Mutating a nanobody against a plasmid stabilization protein

The target, a plasmid stabilization system protein from Cyanobacteriota: MNYRLIIKDRATQDLRLLANYILVNGNSDVAVKFLNAAEMTFVQLQKTPGMGKVTQLVVSSLGKIRQWRIKDFQDYLIFYRIEDTTVEILRVFHGARDIADVLSELDEEL

The starting binder, a 125-residue nanobody: DVQLVESGGGLVQPGGSLRLSCAASGRPIVLYEMGWFRQAPGKEREFVVAIYPDGSTFDAVSLEGRFTISRDNAKNTVYLQINSLRPEDTAVYYCASKFLSLGGSGFTPGGIEYWGQGTLVTVSS

Modelled complex:
């Protein structure tokens, strides 16, 4: 099945801030690898969107929110959902954050 | 914000070569997809070539490899080398940037975040 991939503006902003943080505190090679890995992982989710773990949120009005780690950058989580035939990338976070707090603010992405 | 300023346009002979520059300010271009479009009089803006953060490039097949993009991250500048110039290459050339390539959207006018003001290339004797 062919899914359409949409990266929501907030997820793009998340990636911009994360990549810039890596660039400033590390080097451009790592920052570029991070962005490439994120995009490759998005393409994999587009092909097989059901592979991500359904989040164990206490309350969600958004249906099933799924999570998946960025390839080779396992401290970073992608949060996404499947709407009809579309895979929507909602947020990208460093995995130490409180997931429930993060997702409670998803009004802007949806 | 990113500002893009093109330079290097002008009048050239058929068969000649020209190098355009695009100086960027505001953000480091190494994290951006950078590229060139052109617009001939009375025509829509068309894709020429792009360079991705990893350094890989992609060009329009119809241009037969005559257009080469390169990047100098230390100078925050992108270049377009145009070889074997033809009269049909006469156009305003625009530098363009966007942060992320997504889901087969590609480097398209509708997806571009920042545009330069353009530099005119005229190919005639």
């Amino acid at each position: 099945m062919n899914y359409r991939l949409i990266i929501k503006d907030r997820a793009t902003q998340d990636l911009r801030l994360l990549a810039n943080y890596i660039l400033v505190n590390g080097n451009s090679d790592v920052a570029v690898k991070f962005l490439n890995a994120a995009e490759m992982t998005f393409v994999q989710l587009q092909k097989t969107p059901g592979m991500g773990k359904v989040t164990q949120l206490v309350v969600s009005s958004l249906g099933k929110i799924r999570q998946w780690r960025i390839k080779d950058f396992q401290d970073y989580l992608i949060f996404y959902r499947i709407e009809d035939t579309t895979v929507e990338i909602l947020r990208v976070f460093h995995g130490a954050r409180d997931i429930a707090d993060v997702l409670s603010e998803l009004d802007e992405e949806l | 914000d990113v500002q893009l300023v093109e330079s290097g346009g002008g009048l050239v002979q058929p068969g000649g070569s020209l190098r355009l520059s695009c100086a960027a300010s505001g953000r480091p271009i190494v994290l951006y997809e950078m590229g060139w479009f052109r617009q001939a009089p009375g025509k829509e803006r068309e894709f020429v070539v792009a360079i991705y953060p990893d350094g890989s490039t992609f060009d329009a097949v119809s241009l037969e490899g005559r257009f080469t993009i390169s990047r100098d991250n230390a100078k925050n500048t992108v270049y377009l080398q145009i070889n074997s110039l033809r009269p049909e290459d006469t156009a305003v050339y625009y530098c363009a940037s966007k942060f992320l390539s997504l889901g087969g959207s590609g480097f398209t006018p509708g997806g571009i975040e920042y545009w330069g003001q353009g530099t005119l290339v005229t190919v005639s004797s």

Numbering runs sequentially along each chain rather than by an antibody scheme. The site is mostly helical, with strand residues at its edge. It offers nonpolar side chains, including target L15, A19, L23, V32 and L35, alongside the charges of R16 and E39.

None of these binders has been made or assayed; all structures and outcomes are computed. Each trial mutates the incumbent, the best binder so far, and is compared with it. Mutations carry forward only when a variant replaces the incumbent.

Trial 1. Problem: Binder D54 grazes target V32 and N36, F99 packs against target T12, L15, R16 and L35, and L100 meets target E39. What does D54M+F99Y+L100I do? Solution: It is predicted to impair binding, and no reliable pose emerges. Tyrosine's hydroxyl may suit the largely nonpolar surroundings of position 99 poorly, but any of the three changes could be responsible.

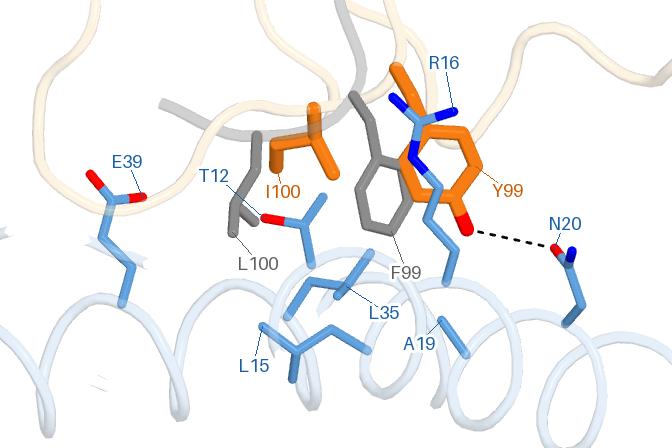
F99Y+L100I near target T12, L15, R16, L35 and E39, with old side chains gray, new ones orange and target residues blue. Throughout, dashed lines are the polar contacts of just the one model drawn; the text goes by what most predictions agree on, which may be fewer bonds.

Trial 2. Problem: Binder P28 rests on target L23, and Y32 hydrogen-bonds to target R16. How does P28F+Y32P fare? Solution: Computed binding goes down, and the binder's placement is uncertain. Proline cannot supply tyrosine's hydrogen bond, and moving a rigid residue along CDR1 may reshape the loop.

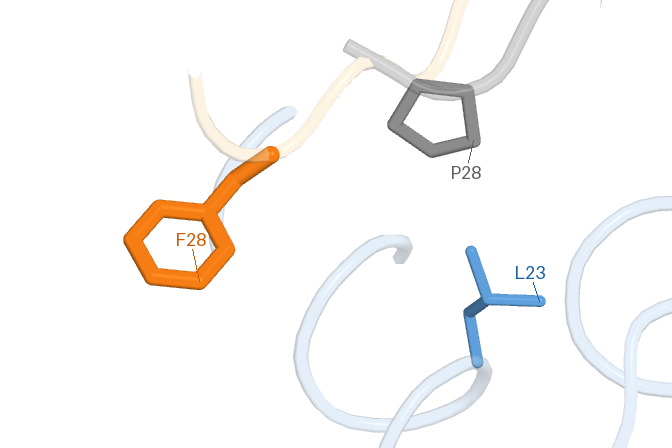
P28F near target L23, overlaid on the incumbent's pose.

Trial 3. Problem: Binder L31 nestles against target A19, L23 and L35, while L100 touches target E39. What follows from L31F+L100I? Solution: The modelled interaction gets weaker, with no trustworthy pose. Both changes preserve hydrophobicity, so shape may matter: phenylalanine is bulkier, and isoleucine branches closer to the backbone.

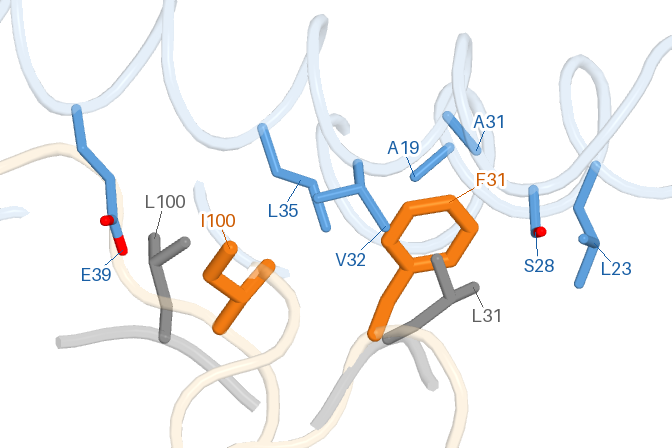
L31F+L100I near target A19, L23, L35 and E39, overlaid on the incumbent's pose.

Trial 4. Problem: Binder V30 lies against target S28, and G104 has no persistent contact. What about V30I+G104R? Solution: The pair is predicted to improve binding and becomes the incumbent. Binder I30 now packs against target L23 and V32, while R104 finds no steady partner. The extra carbon plausibly reaches more nonpolar surface, though a contribution from arginine cannot be excluded.

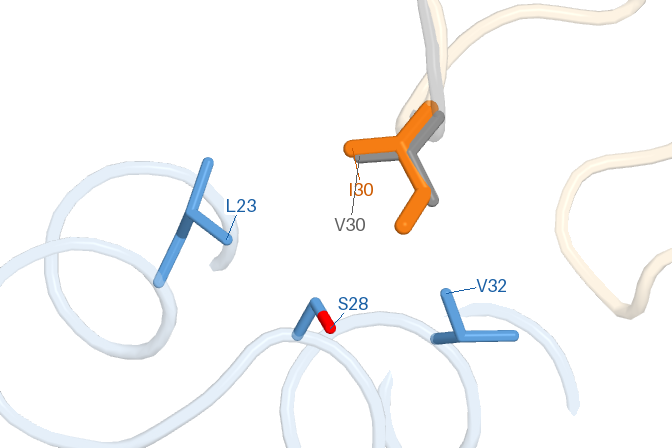
V30I with target L23, S28 and V32.

Trial 5. Problem: Binder P28 contacts target L23, and L31 now touches target A19, N20, L23 and L35. How does P28S+L31F compare? Solution: Computed binding drops sharply, leaving the pose unresolved. Serine gives up proline's rigidity and nonpolar ring, and phenylalanine may crowd a space that fits leucine.

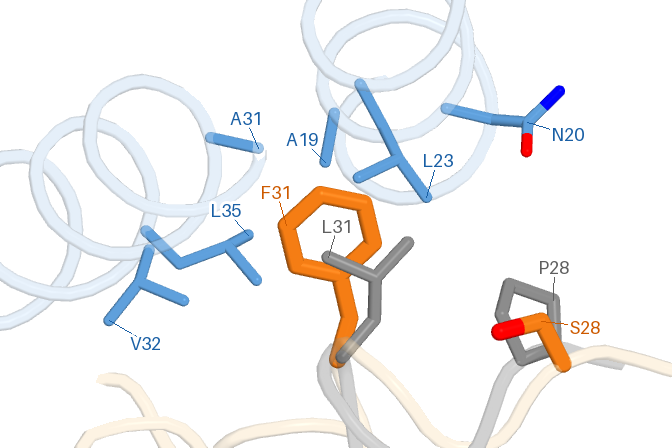
P28S+L31F near target A19, N20, L23 and L35, overlaid on the incumbent's pose.

Trial 6. Problem: In this incumbent, binder Y32 only brushes target R16, and L100 packs against target L15 and E39. What does Y32K+L100I bring? Solution: It strongly underperforms in silico, without a dependable pose. Lysine could repel target R16, although L100I, now in its third losing combination, is also suspect.

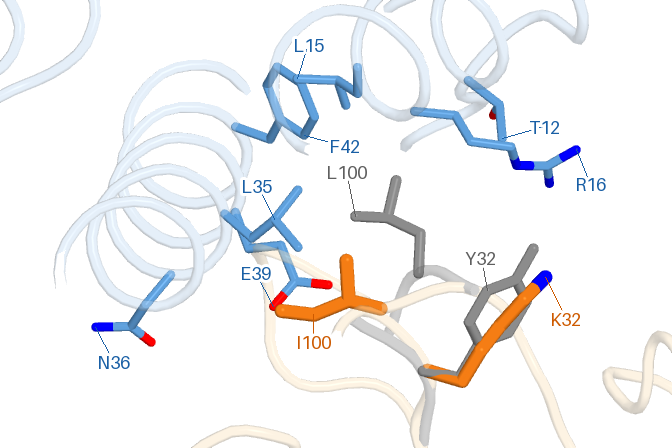
Y32K+L100I near target L15, R16 and E39, overlaid on the incumbent's pose.

Trial 7. Problem: Binder F99 covers target T12, L15, R16 and L35, and S101 makes a backbone hydrogen bond with target E39. What happens with F99P+S101R? Solution: The pair is predicted to destabilize the complex greatly, and no clear binding mode appears. Proline removes the broad aromatic surface and may bend CDR3, perhaps outweighing any attraction between arginine and target E39.

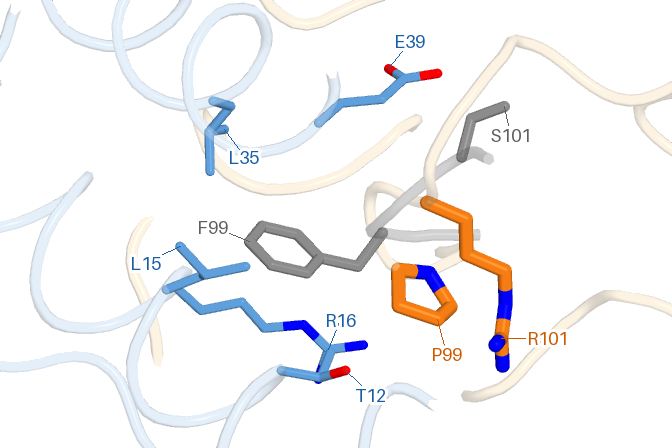
F99P+S101R near target T12, L15, R16, L35 and E39.

Trial 8. Problem: Binder Y32 skims target R16, with which binder E113 forms a salt bridge. Where does Y32L+E113T lead? Solution: The modelled interaction gets much weaker, and its geometry is uncertain. Neither replacement is charged or aromatic, so the target's arginine probably loses favorable partners.

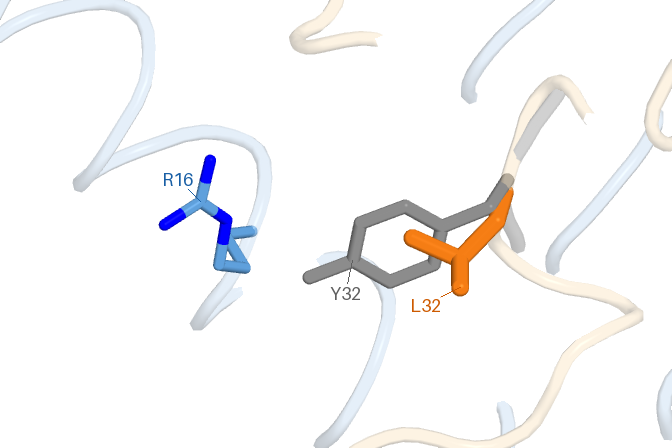
Y32L near target R16, overlaid on the incumbent's pose.

Trial 9. Problem: Binder F99 sits on target T12, L15, R16 and L35, S101 bonds to target E39, and L102 rests on target strand residues L5 and I7. How does F99Q+S101H+L102V perform? Solution: Computed binding falls steeply, and the binder cannot be placed reliably. Polar glutamine and shorter valine likely sacrifice hydrophobic packing at two points along CDR3.

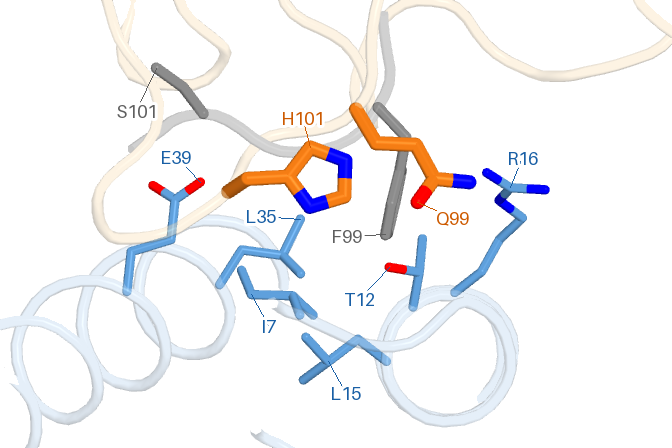
F99Q+S101H near target T12, L15, R16, L35 and E39, overlaid on the incumbent's pose.

Trial 10. Problem: Binder I30 touches target L23 and V32, Y32 grazes target R16, and L100 meets target L15 and E39. What is the effect of I30V+Y32L+L100V? Solution: It is predicted to impair binding severely, with no credible pose. All three side chains shrink, possibly leaving gaps in the interface.

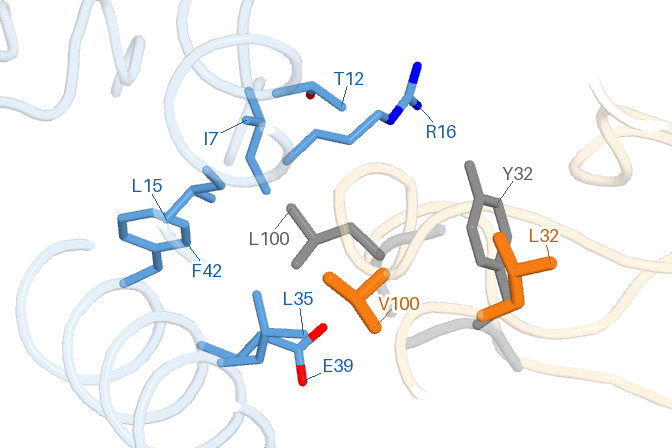
Y32L+L100V near target L15, R16 and E39, overlaid on the incumbent's pose.

Trial 11. Problem: Binder Y32 and D54 lightly touch target R16 and V32, respectively, while T108 has no steady contact. What does Y32A+D54G+T108S do? Solution: The variant underperforms badly in silico and has no well-defined pose. Such light contacts do not explain the loss; these residues may help shape the binder's loops.

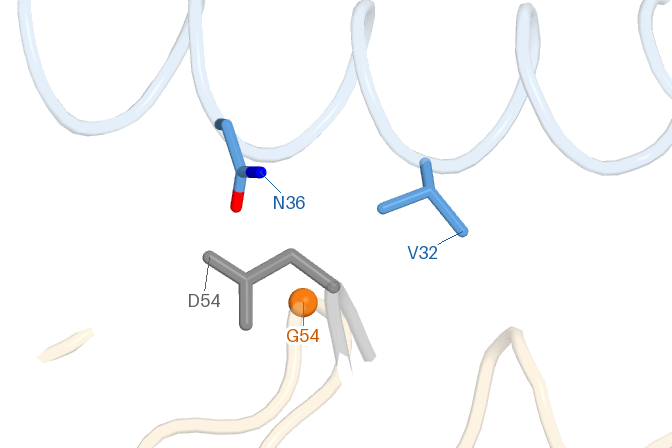
D54G near target V32 and N36.

Trial 12. Problem: Binder D54 brushes target V32, and F99 packs against target T12, L15, R16 and L35. How about D54N+F99Y? Solution: The modelled interaction weakens greatly, and the pose is in doubt. Burying a hydroxyl may be costly, but as in trial 1, position 54 changes too, so tyrosine's effect is not isolated.

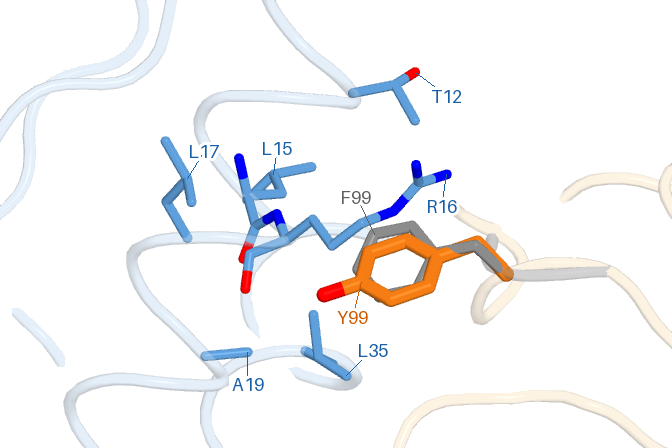
F99Y near target T12, L15, R16 and L35, overlaid on the incumbent's pose.

Trial 13. Problem: Binder P53 rests against target V32, and E113 pairs with target R16. What results from P53A+E113R? Solution: Computed binding goes far down, with no settled placement. Reversing the charge probably turns attraction into repulsion, while alanine offers less packing surface than proline.

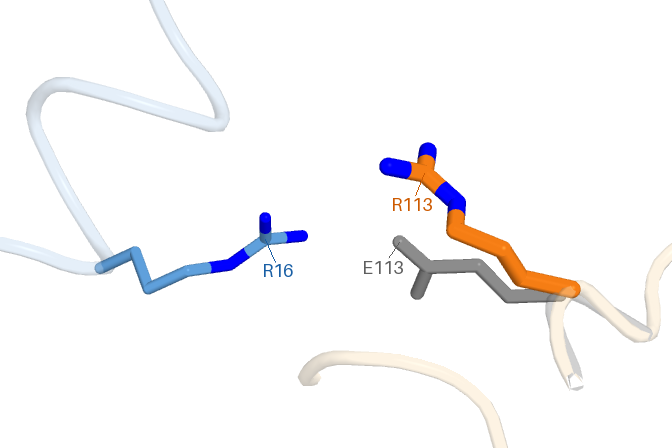
E113R near target R16, overlaid on the incumbent's pose.

Trial 14. Problem: Binder E33, Y52 and S105 make no steady target contacts in the incumbent. What does E33T+Y52L+S105R do? Solution: It is predicted to improve binding greatly and becomes the incumbent. Binder R105 hydrogen-bonds to target Q46, L100 adds packing against target T12, and L102 gains a backbone hydrogen bond with target E39. Binder T33 and L52 have no steady contacts. Arginine's reach may anchor CDR3, and removing E33, which lay near target E39 in the starting design, may ease repulsion. The credit belongs to the three together.

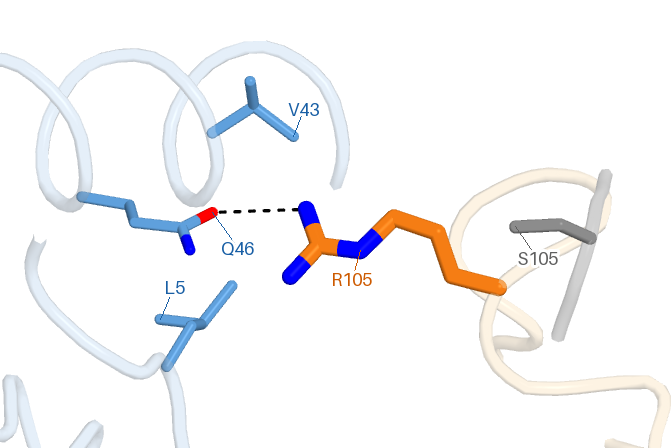
S105R with target L5, V43 and Q46.

Trial 15. Problem: Binder R27 lies against target R16 despite their like charges, and L31 touches target A19, L23 and L35. Binder L102 packs against target L5, I7 and E39, with a backbone bond to the last. How does R27W+L31D+L102P fare? Solution: It is predicted to destabilize the complex severely, and no convincing pose remains. Aspartate likely suits a nonpolar patch poorly, and proline lacks the backbone NH that could bond to glutamate.

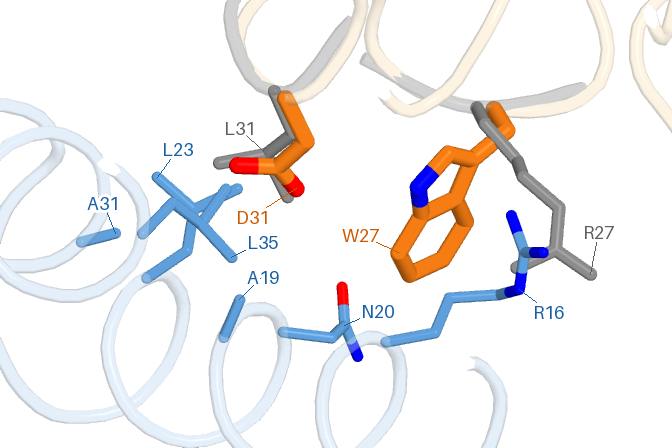
R27W+L31D near target R16, A19, L23 and L35, overlaid on the incumbent's pose.

Trial 16. Problem: Binder L31 contacts target A19, L23 and L35, and L100 contacts target T12, L15 and E39. What follows from L31N+L100M? Solution: The modelled interaction gets far weaker, and the binder adopts a different pose. Binder N31 touches target I7 and hydrogen-bonds to target T12, while M100 takes over target T12, L15, R16 and L35, the incumbent's F99 patch. Losing the nonpolar anchor at 31 may let the binder slide.

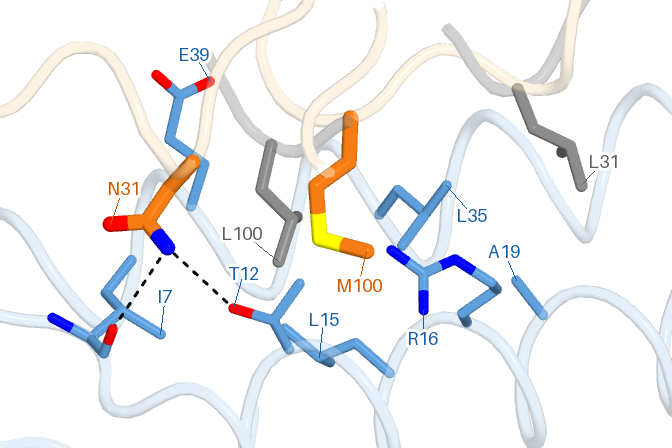
L31N+L100M with target I7, T12, L15, R16 and L35.

Trial 17. Problem: Binder L31 packs against target A19, L23 and L35, Y32 hydrogen-bonds to target R16, and F99 covers target T12, L15, R16 and L35. What about L31Y+Y32F+F99Y? Solution: Computed binding plunges, and the pose is unreliable. The mutations remove a hydroxyl that had a partner and add two in largely nonpolar surroundings, a plausible mismatch.

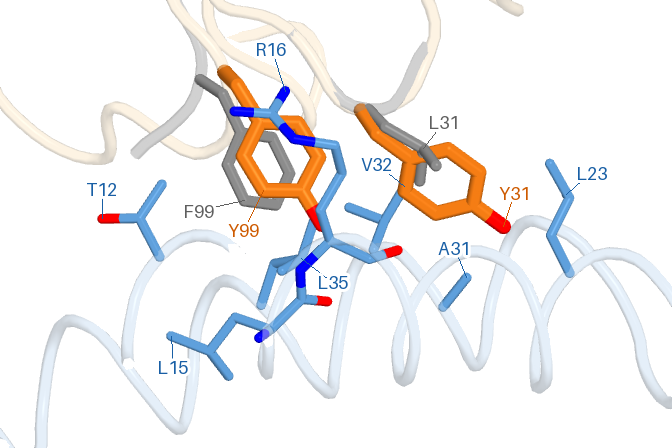
L31Y+F99Y near target L15, R16, L23 and L35, overlaid on the incumbent's pose.

Trial 18. Problem: Binder Y32 and R105 hydrogen-bond to target R16 and Q46, respectively, and L100 touches target T12, L15 and E39. How does Y32V+L100Y+R105Q compare? Solution: It underperforms by a wide margin in silico. Binder Y100 packs against target L15, L35, E39 and F42 and bonds to the E39 backbone, while binder L31 gains contact with target A31. However, binder V32 and Q105 have no steady partners, and S101 and L102 lose their backbone bonds to target E39. The larger ring may displace CDR3, with its new contacts failing to repay the losses.

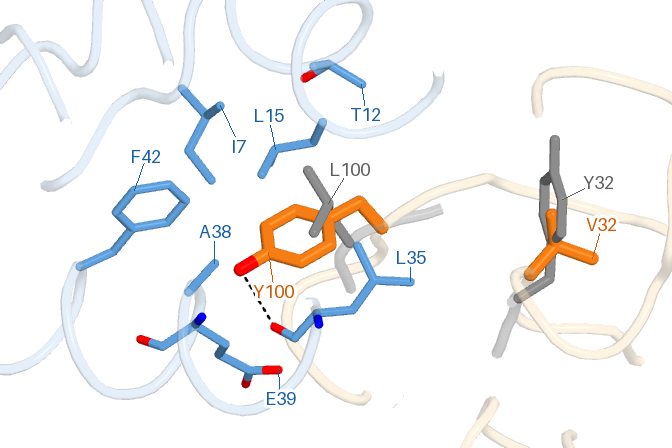
Y32V+L100Y with target L15, L35, E39 and F42.

Trial 19. Problem: Binder R27 presses against the like-charged target R16, and L100 packs against target T12, L15 and E39. What does R27E+L100R do? Solution: It is predicted to impair binding heavily. Binder E27 forms a salt bridge with target R16, and binder L31 picks up target N20. Yet binder R100 has no steady contact, and the bonds from binder S101 to target E39 and from R105 to target Q46 disappear. Losing leucine's packing probably unsettles CDR3; the value of R27E alone remains unknown.

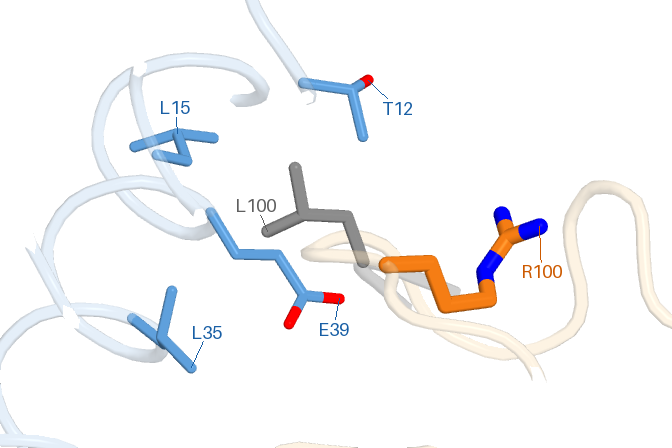
L100R near target T12, L15, L35 and E39.

The best design is the trial 14 variant, carrying V30I+E33T+Y52L+G104R+S105R. It far outperforms the starting binder in silico, and its interface is modelled with confidence.

Its sequence: DVQLVESGGGLVQPGGSLRLSCAASGRPIILYTMGWFRQAPGKEREFVVAILPDGSTFDAVSLEGRFTISRDNAKNTVYLQINSLRPEDTAVYYCASKFLSLGRRGFTPGGIEYWGQGTLVTVSS

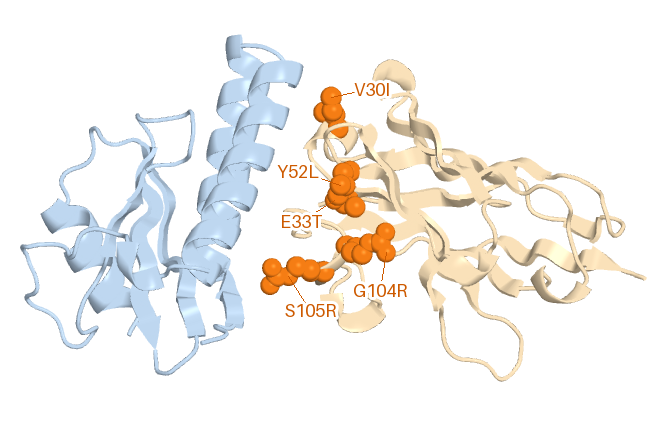
The final complex, with the target pale blue, the binder pale orange and side chains that differ from the start as orange spheres.

What does this target want from a binder? Because mutations always come in groups, preferences at single positions are inferences. The predictions favor a closely fitted nonpolar core: binder L31 against target A19, L23 and L35, F99 against target T12, L15, R16 and L35, and L100 against target T12, L15 and E39. Around it, they favor binder P28 on target L23, I30 and P53 on target V32, and L102 on target L5 and I7.

At the polar contacts, the predictions favor binder Y32 and acidic E113 facing target R16, a CDR3 backbone that bonds to target E39 at positions 101 and 102, and a long hydrogen-bond donor, R105, reaching target Q46. They disfavor combinations that put aromatic or polar residues at 31, replace F99 or L100 even conservatively, introduce proline into the contacting loops, or remove the partners of target R16. Both predicted gains leave the core residues intact and change their surroundings.